The target was a DOMON-like domain-containing protein from Sphingomonadales.

Target sequence: MKGRALEPALLVAHPDHPALAVRQVAARIISMDDHWLCLRWRVEGTSALVVPPFSGRARTDGLWQSTCFELFLGEDDPAAGGAYAEFNFAASERWAAYDFDGYREGMAPRPLPREPVITPRRGQDVLIFDAALPIAGLPPLPWRMGLSAVLEEAGGVKSYWALAHPRGKPDFHHAACFAARVEAPHAP

Starting minibinder sequence: MSKELVFETDDIKVYLENDDGDEFYSAEAYDPDYGWFIPYSVFIKDPEERKEAFKKIVKKAYELLK

Folding the sequences together gives this model.
Amino acid sequence: MKGRALEPALLVAHPDHPALAVRQVAARIISMDDHWLCLRWRVEGTSALVVPPFSGRARTDGLWQSTCFELFLGEDDPAAGGAYAEFNFAASERWAAYDFDGYREGMAPRPLPREPVITPRRGQDVLIFDAALPIAGLPPLPWRMGLSAVLEEAGGVKSYWALAHPRGKPDFHHAACFAARVEAPHAP
Amino acid sequence: MSKELVFETDDIKVYLENDDGDEFYSAEAYDPDYGWFIPYSVFIKDPEERKEAFKKIVKKAYELLK
């Protein structure tokens, strides 16, 4: 009774924003069932990583200004248009969710039927960061999906990690970053 | 990656996980509306700390169930 899992994807650091000590970031779906989508980011090289301490579970804007893990979901259906949802998760267990009508258009808070469960695990030189989202709060399958991270390191150094990057500045909302596909489990 | 169930009651499950060489315990608690979900985890920094990490995760899982 195993949920769906994808192979880990190595996220690509944006070339104009090199990291200090961070060597590798991987992201994946670790399970999915009728209740939860469970995601894992694995960050290696965390000696300089700024990880916000627990500050209470709550919806909070602006999390991307420091270490923040992000999920983007759009319907993978040509008839669905360009709408998508963005989810932000921080080690403080703060989170945010937004709906967009199109590329950075029509932003509004996305309601969730319950708050995400965020589980950071900090080892000596690794961060293993899980976020579980209620399935009932997500767009319908199938998905085009973006997985990304903003990582802050000592001295205010930021790096931007995604499945892919468009040319220019880091831009996780760009369609090029939605490089993963998640199929509906079964279509009779 | 591996995940092995090592402790189970009606209310919690505890797993020993290995993610690319890093070991940790994780716990699931049962919620009648949302089923099993993970409320907490404890990293195993040294093999000699494994027993203490296990005691900690079980204690924390029950504390989070209130």

All structures and changes in binding described here were predicted by computation, not measured.

The first trial made Y25F in the binder's third strand, where the tyrosine had no lasting contact with the target. The variant's predicted affinity was about the same as that of the starting design, which remained the baseline. F25 made no steady contact either, suggesting that the hydroxyl mattered little to the interface.

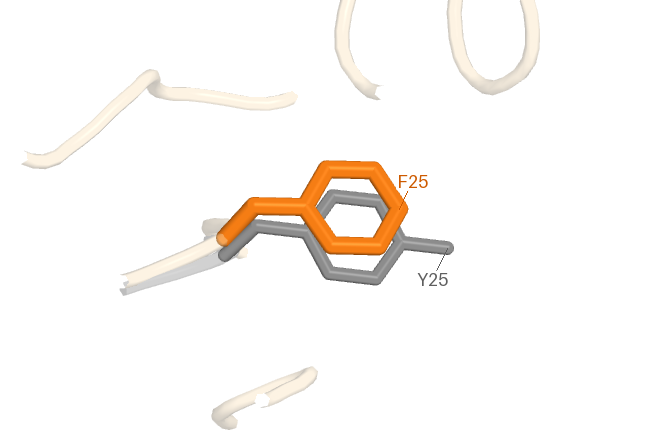
Y25F is shown with the old side chain gray and the new one orange; target residues, otherwise blue, were too distant to draw. In every panel, a dashed line is a polar contact in that particular model; some don't hold up in repeat predictions, and the text doesn't count them.

The second trial, D19E, lengthened a second-strand aspartate that formed salt bridges with target R40 and R42 and a backbone hydrogen bond to R42. The modelled interface bound far worse, and the mutation was dropped. The variant could not be placed reliably on the target. Because the charge was unchanged, the extra methylene was the likely difficulty.

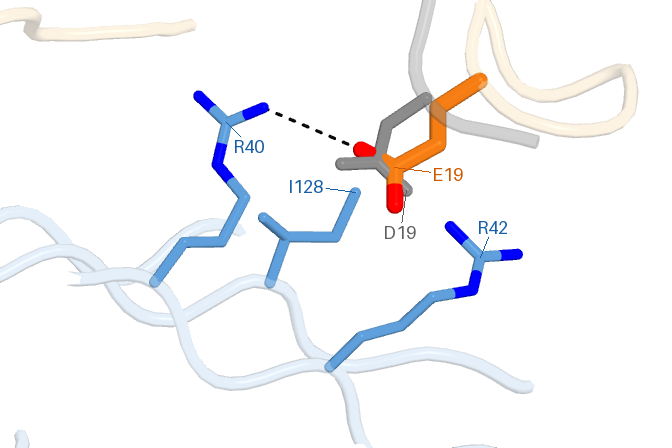
D19E is shown with target R40, R42 and I128.

The third trial, S41W, replaced a fourth-strand serine that lay against target R121 and hydrogen-bonded to it. The substitution reduced predicted affinity and was not kept. No dependable bound structure emerged, but a bulky indole would plausibly struggle to fit where a small hydroxyl had met the arginine.

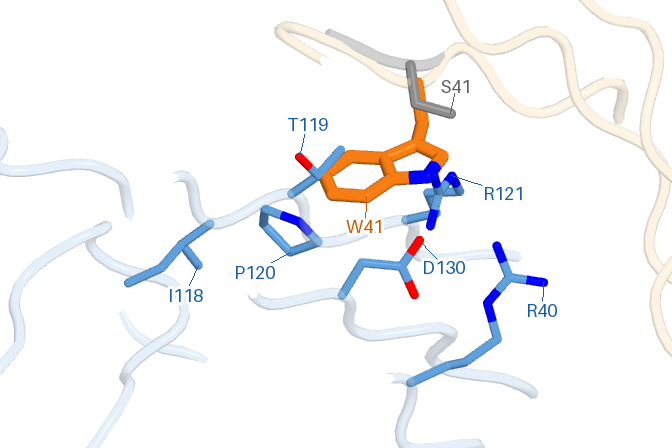
S41W, laid onto the earlier design's pose, is shown with target residues including T119, P120 and R121.

The fourth trial combined two loop mutations, D33E and K45Q. Binder D33 only grazed target H35, and K45 had no regular partner. The variant was predicted to gain affinity and became the baseline. E33 still only grazed H35, whereas Q45 hydrogen-bonded to the backbone of target R122 and Q124. These bonds, and the removal of a positive charge near an arginine-rich surface, may have helped, although neither mutation was tested alone.

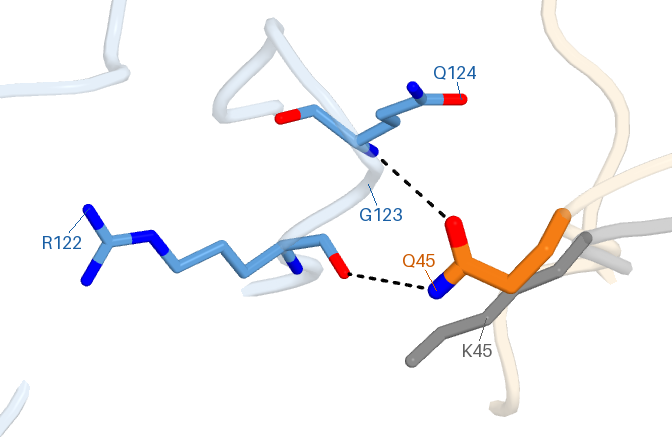
K45Q is shown with target R122, G123 and Q124.

The fifth trial paired F37V with Q45D. In the binder's fourth strand, F37 rested on target W36 and V117, while Q45 made the backbone contacts just described. The predicted binding outlook was positive, and both mutations were carried forward. V37 kept the same hydrophobic partners, D45 retained the bond to Q124, and binder D19 now lay against target I128. Valine suits a strand, and an acid suits a positively charged target, so either could have contributed.

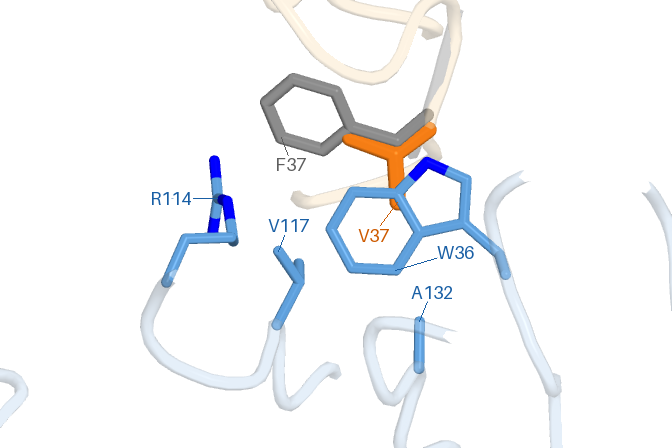
F37V is shown with target W36, R114, V117 and A132.

The sixth trial, D22S, removed a third-strand carboxylate that formed a salt bridge with target R42. Computed affinity seemed about equal to that of the baseline, so D22 stayed. S22 hydrogen-bonded to R42, binder D20 gained a backbone hydrogen bond to that arginine, and binder D45 settled against target G123. These contacts may have offset the loss of the original salt bridge and of another between binder E17 and target R121.

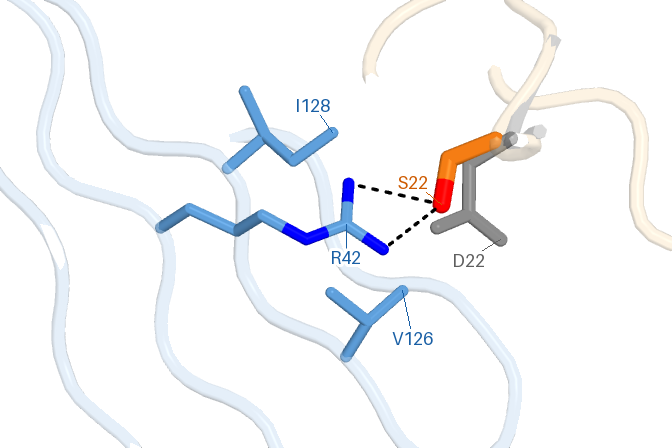
D22S is shown with target R42, V126 and I128.

The seventh trial made Y34F in the fourth strand. The tyrosine lay against target H35, W36 and R114 and formed a backbone hydrogen bond to W36. The interface was predicted to bind worse, and Y34 was retained. F34 kept these interactions except for the packing against H35, and binder E17 lost its salt bridge to target R121. The hydroxyl may have helped seat the ring in this partly polar patch.

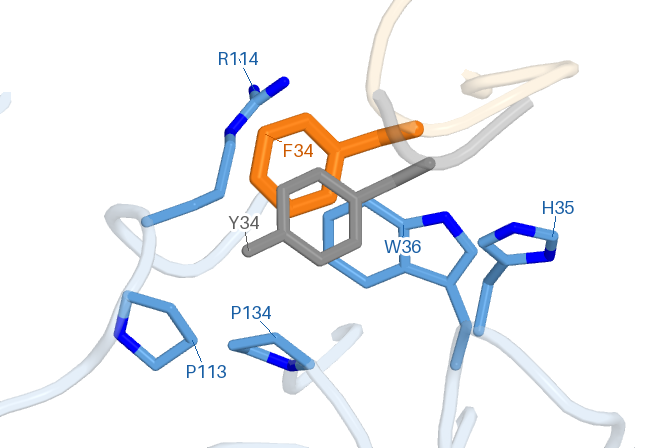
Y34F is shown with target residues including H35, W36 and R114.

The eighth trial combined D19N with F24L. Binder D19 paired with target R40 and R42 and touched I128, while F24, in the third strand, lay against target R121 and I128. The substitutions sharply reduced predicted affinity and were discarded. No trustworthy pose was obtained. Neutralizing an acid beside arginines and shrinking an aromatic contact were both plausible costs, but they could not be separated.

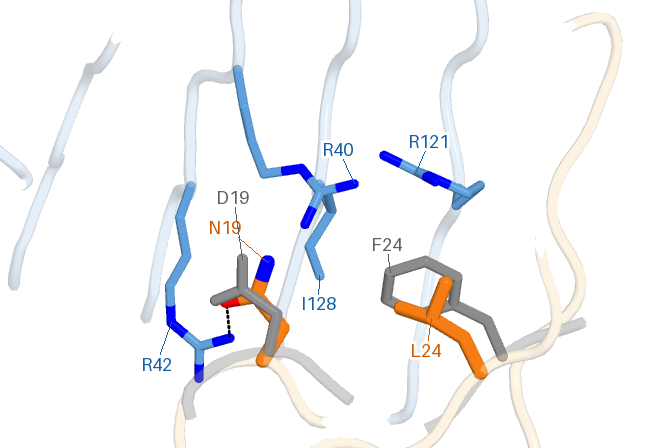
D19N and F24L are shown with target R40, R42, R121 and I128.

The ninth trial made D22E and D31N, altering third-strand aspartates that formed salt bridges with target R42 and R114, respectively. The variant was expected to lose much of its affinity, and the baseline stood. Its position on the target was uncertain. The lost charge at position 31 may have mattered, but so may the added length at 22, since tolerating serine did not imply tolerating glutamate.

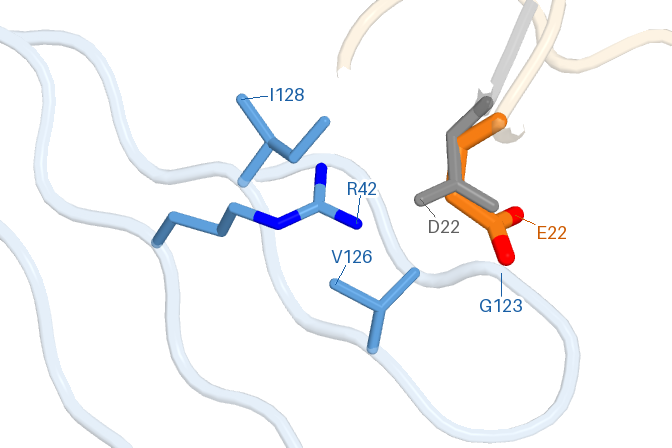
D22E is shown with target R42, G123, V126 and I128.

The tenth trial joined D19W to P39S. Binder D19 engaged target R40, R42 and I128, whereas P39, in the fourth strand, only brushed target R57, V117, I118 and T119. The computed binding outlook was strongly negative, and neither mutation was kept. The variant had no reliable bound arrangement. Exchanging a small acid for a large neutral ring was a likely cause, consistent with the earlier changes at position 19, though P39S could not be excluded.

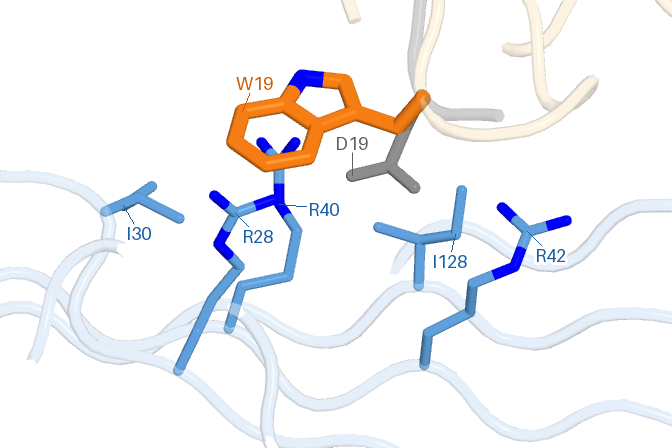
D19W, laid onto the earlier design's pose, is shown with target residues including R28, R40 and R42.

The eleventh trial, D31Q with D45N, turned two acids into amides. Binder D31 had paired with target R114, and D45 had hydrogen-bonded to the backbone of target Q124. Predicted affinity was far lower than that of the baseline, and both acids stayed. The new contacts could not be assigned. Neutral glutamine had been tolerated at position 45, and both variants lacking D31 had fared badly, which cast suspicion on D31Q without isolating it.

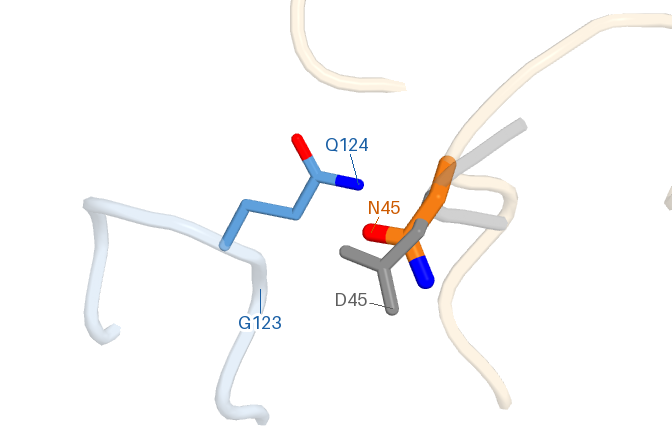
D45N is shown with target G123 and Q124.

The twelfth trial, P39I, replaced the proline that skimmed target R57 and V117 through T119. The modelled interface bound far better, and this variant became the baseline. I39 itself only brushed R57, but binder I38 now lay against target T119, binder D22 met target I128, and binder D19 paired with target R28. Meanwhile, binder E17 lost its salt bridges to target R40 and R121, and D19 its backbone bond to target R42. Proline lacks an amide hydrogen and often distorts strands, so isoleucine probably acted indirectly, letting the strand settle more favorably.

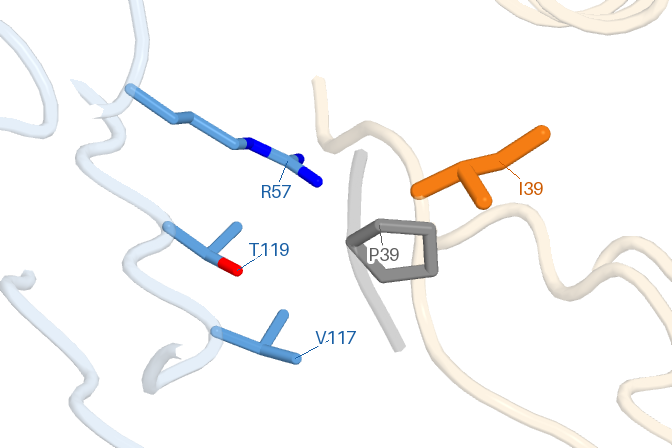
P39I is shown with target R57, V117 and T119.

The thirteenth trial combined D22S with Y40T. Binder D22 contacted target R42 and I128, while Y40, in the fourth strand, had no consistent partner. The substitutions were roughly neutral for predicted affinity and were not adopted. S22 again hydrogen-bonded to R42, and T40 remained unengaged. Binder E17 regained its bridge to target R40, and binder D19 traded target R28 for R42, suggesting that the charged network could rearrange to compensate.

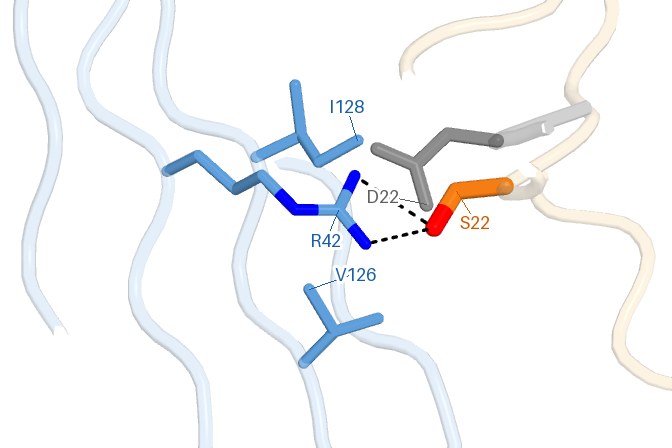
D22S is shown with target R42, V126 and I128.

The fourteenth trial returned to D19E, with the aspartate now bridging target R28 and R40. The variant was predicted to lose affinity, so D19 stayed. E19 kept both salt bridges and lay against target R40 and I128. Despite some gains elsewhere, binder Y34, V37 and F43 lost their packing against target H35, V117 and I128, respectively. The longer acid may have preserved its own contacts by shifting the rest of the binder.

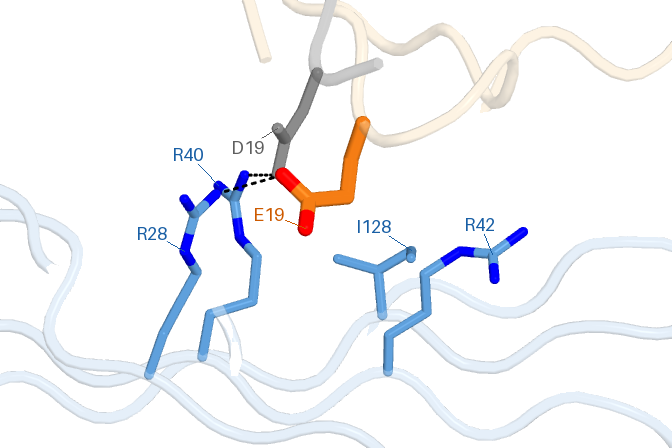
D19E is shown with target R28, R40, R42 and I128.

The fifteenth trial paired Y25F with F43V. Binder Y25 had no steady contact, whereas F43, in the fourth strand, spread across target R121, R122, G123, V126 and I128. The predicted binding outlook was negative, and the baseline held. V43 reached only R121, and F25 remained unengaged. Since Y25F alone had been neutral in the starting design, losing the broad ring at position 43 was the likelier cause.

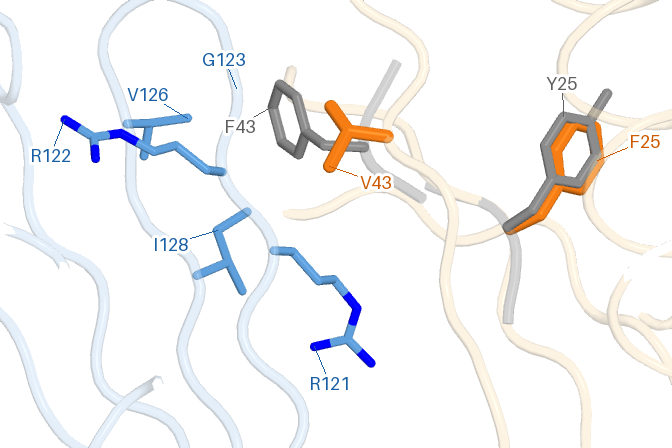
F43V and Y25F are shown with target R121, R122, G123, V126 and I128.

The sixteenth trial made S41N and F43E, changing the serine bonded to target R121 and the ring that covered the adjoining patch. Computed affinity was far below that of the baseline, and both mutations were dropped. No convincing pose was found. A carboxylate probably suited target V126 and I128 poorly despite the nearby arginines, and asparagine may also have crowded position 41.

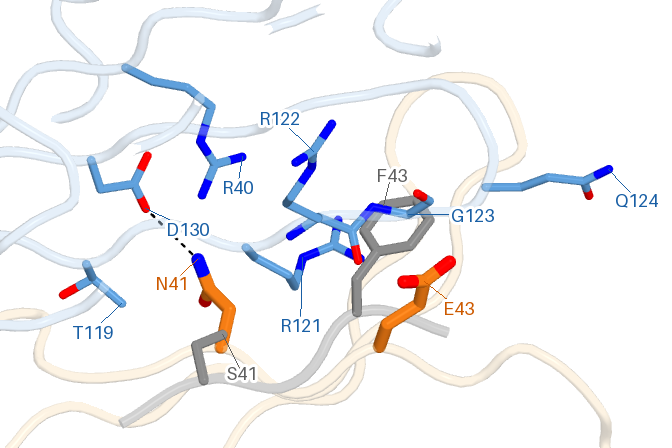
F43E and S41N are shown with target residues including R121, R122 and G123.

The seventeenth trial, Y30L, replaced a third-strand tyrosine with no persistent target contact. The modelled interface bound about as before, and Y30 was kept. L30 also found no partner, consistent with a position outside the interface.

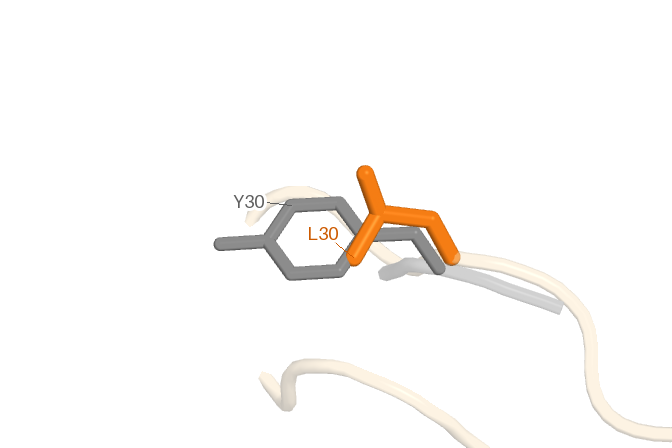
Y30L is shown with no target residue near enough to draw.

The best design overall came from the twelfth trial. It carried D33E, F37V, P39I and K45D, the last by way of glutamine, and was predicted to bind far better than the starting design, with a confidently modelled interface.

Final sequence: MSKELVFETDDIKVYLENDDGDEFYSAEAYDPEYGWVIIYSVFIDDPEERKEAFKKIVKKAYELLK

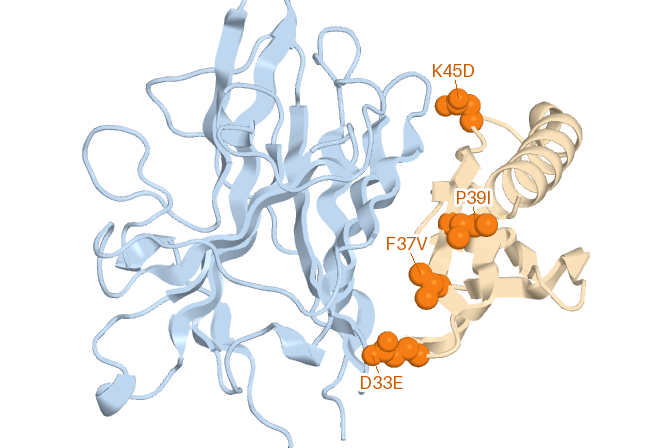
The final complex is shown with the target pale blue, the binder pale orange and the side chains that differ from the start as orange spheres.

The predictions favored a binder that met this target's arginines with acids and covered its exposed hydrophobic residues. Binder position 19 preferred aspartate, facing target R28 and R40, while position 22 accepted aspartate or serine beside target R42. Aspartates at binder positions 31 and 45 were also favored, though only on the evidence of paired mutations. Packing came from binder F24 against target R121, Y34 against target H35, W36 and R114, V37 against target W36 and V117, I38 against target T119, and the F43 ring across target R121 to G123, V126 and I128. A small hydroxyl suited binder position 41, and strand-forming isoleucine suited position 39, whereas positions 25, 30 and 40 tolerated the changes tried. The predictions argued against proline at 39, a longer or uncharged residue at 19, bulk at 41, loss of the hydroxyl at 34, and a small or charged replacement for the ring at 43.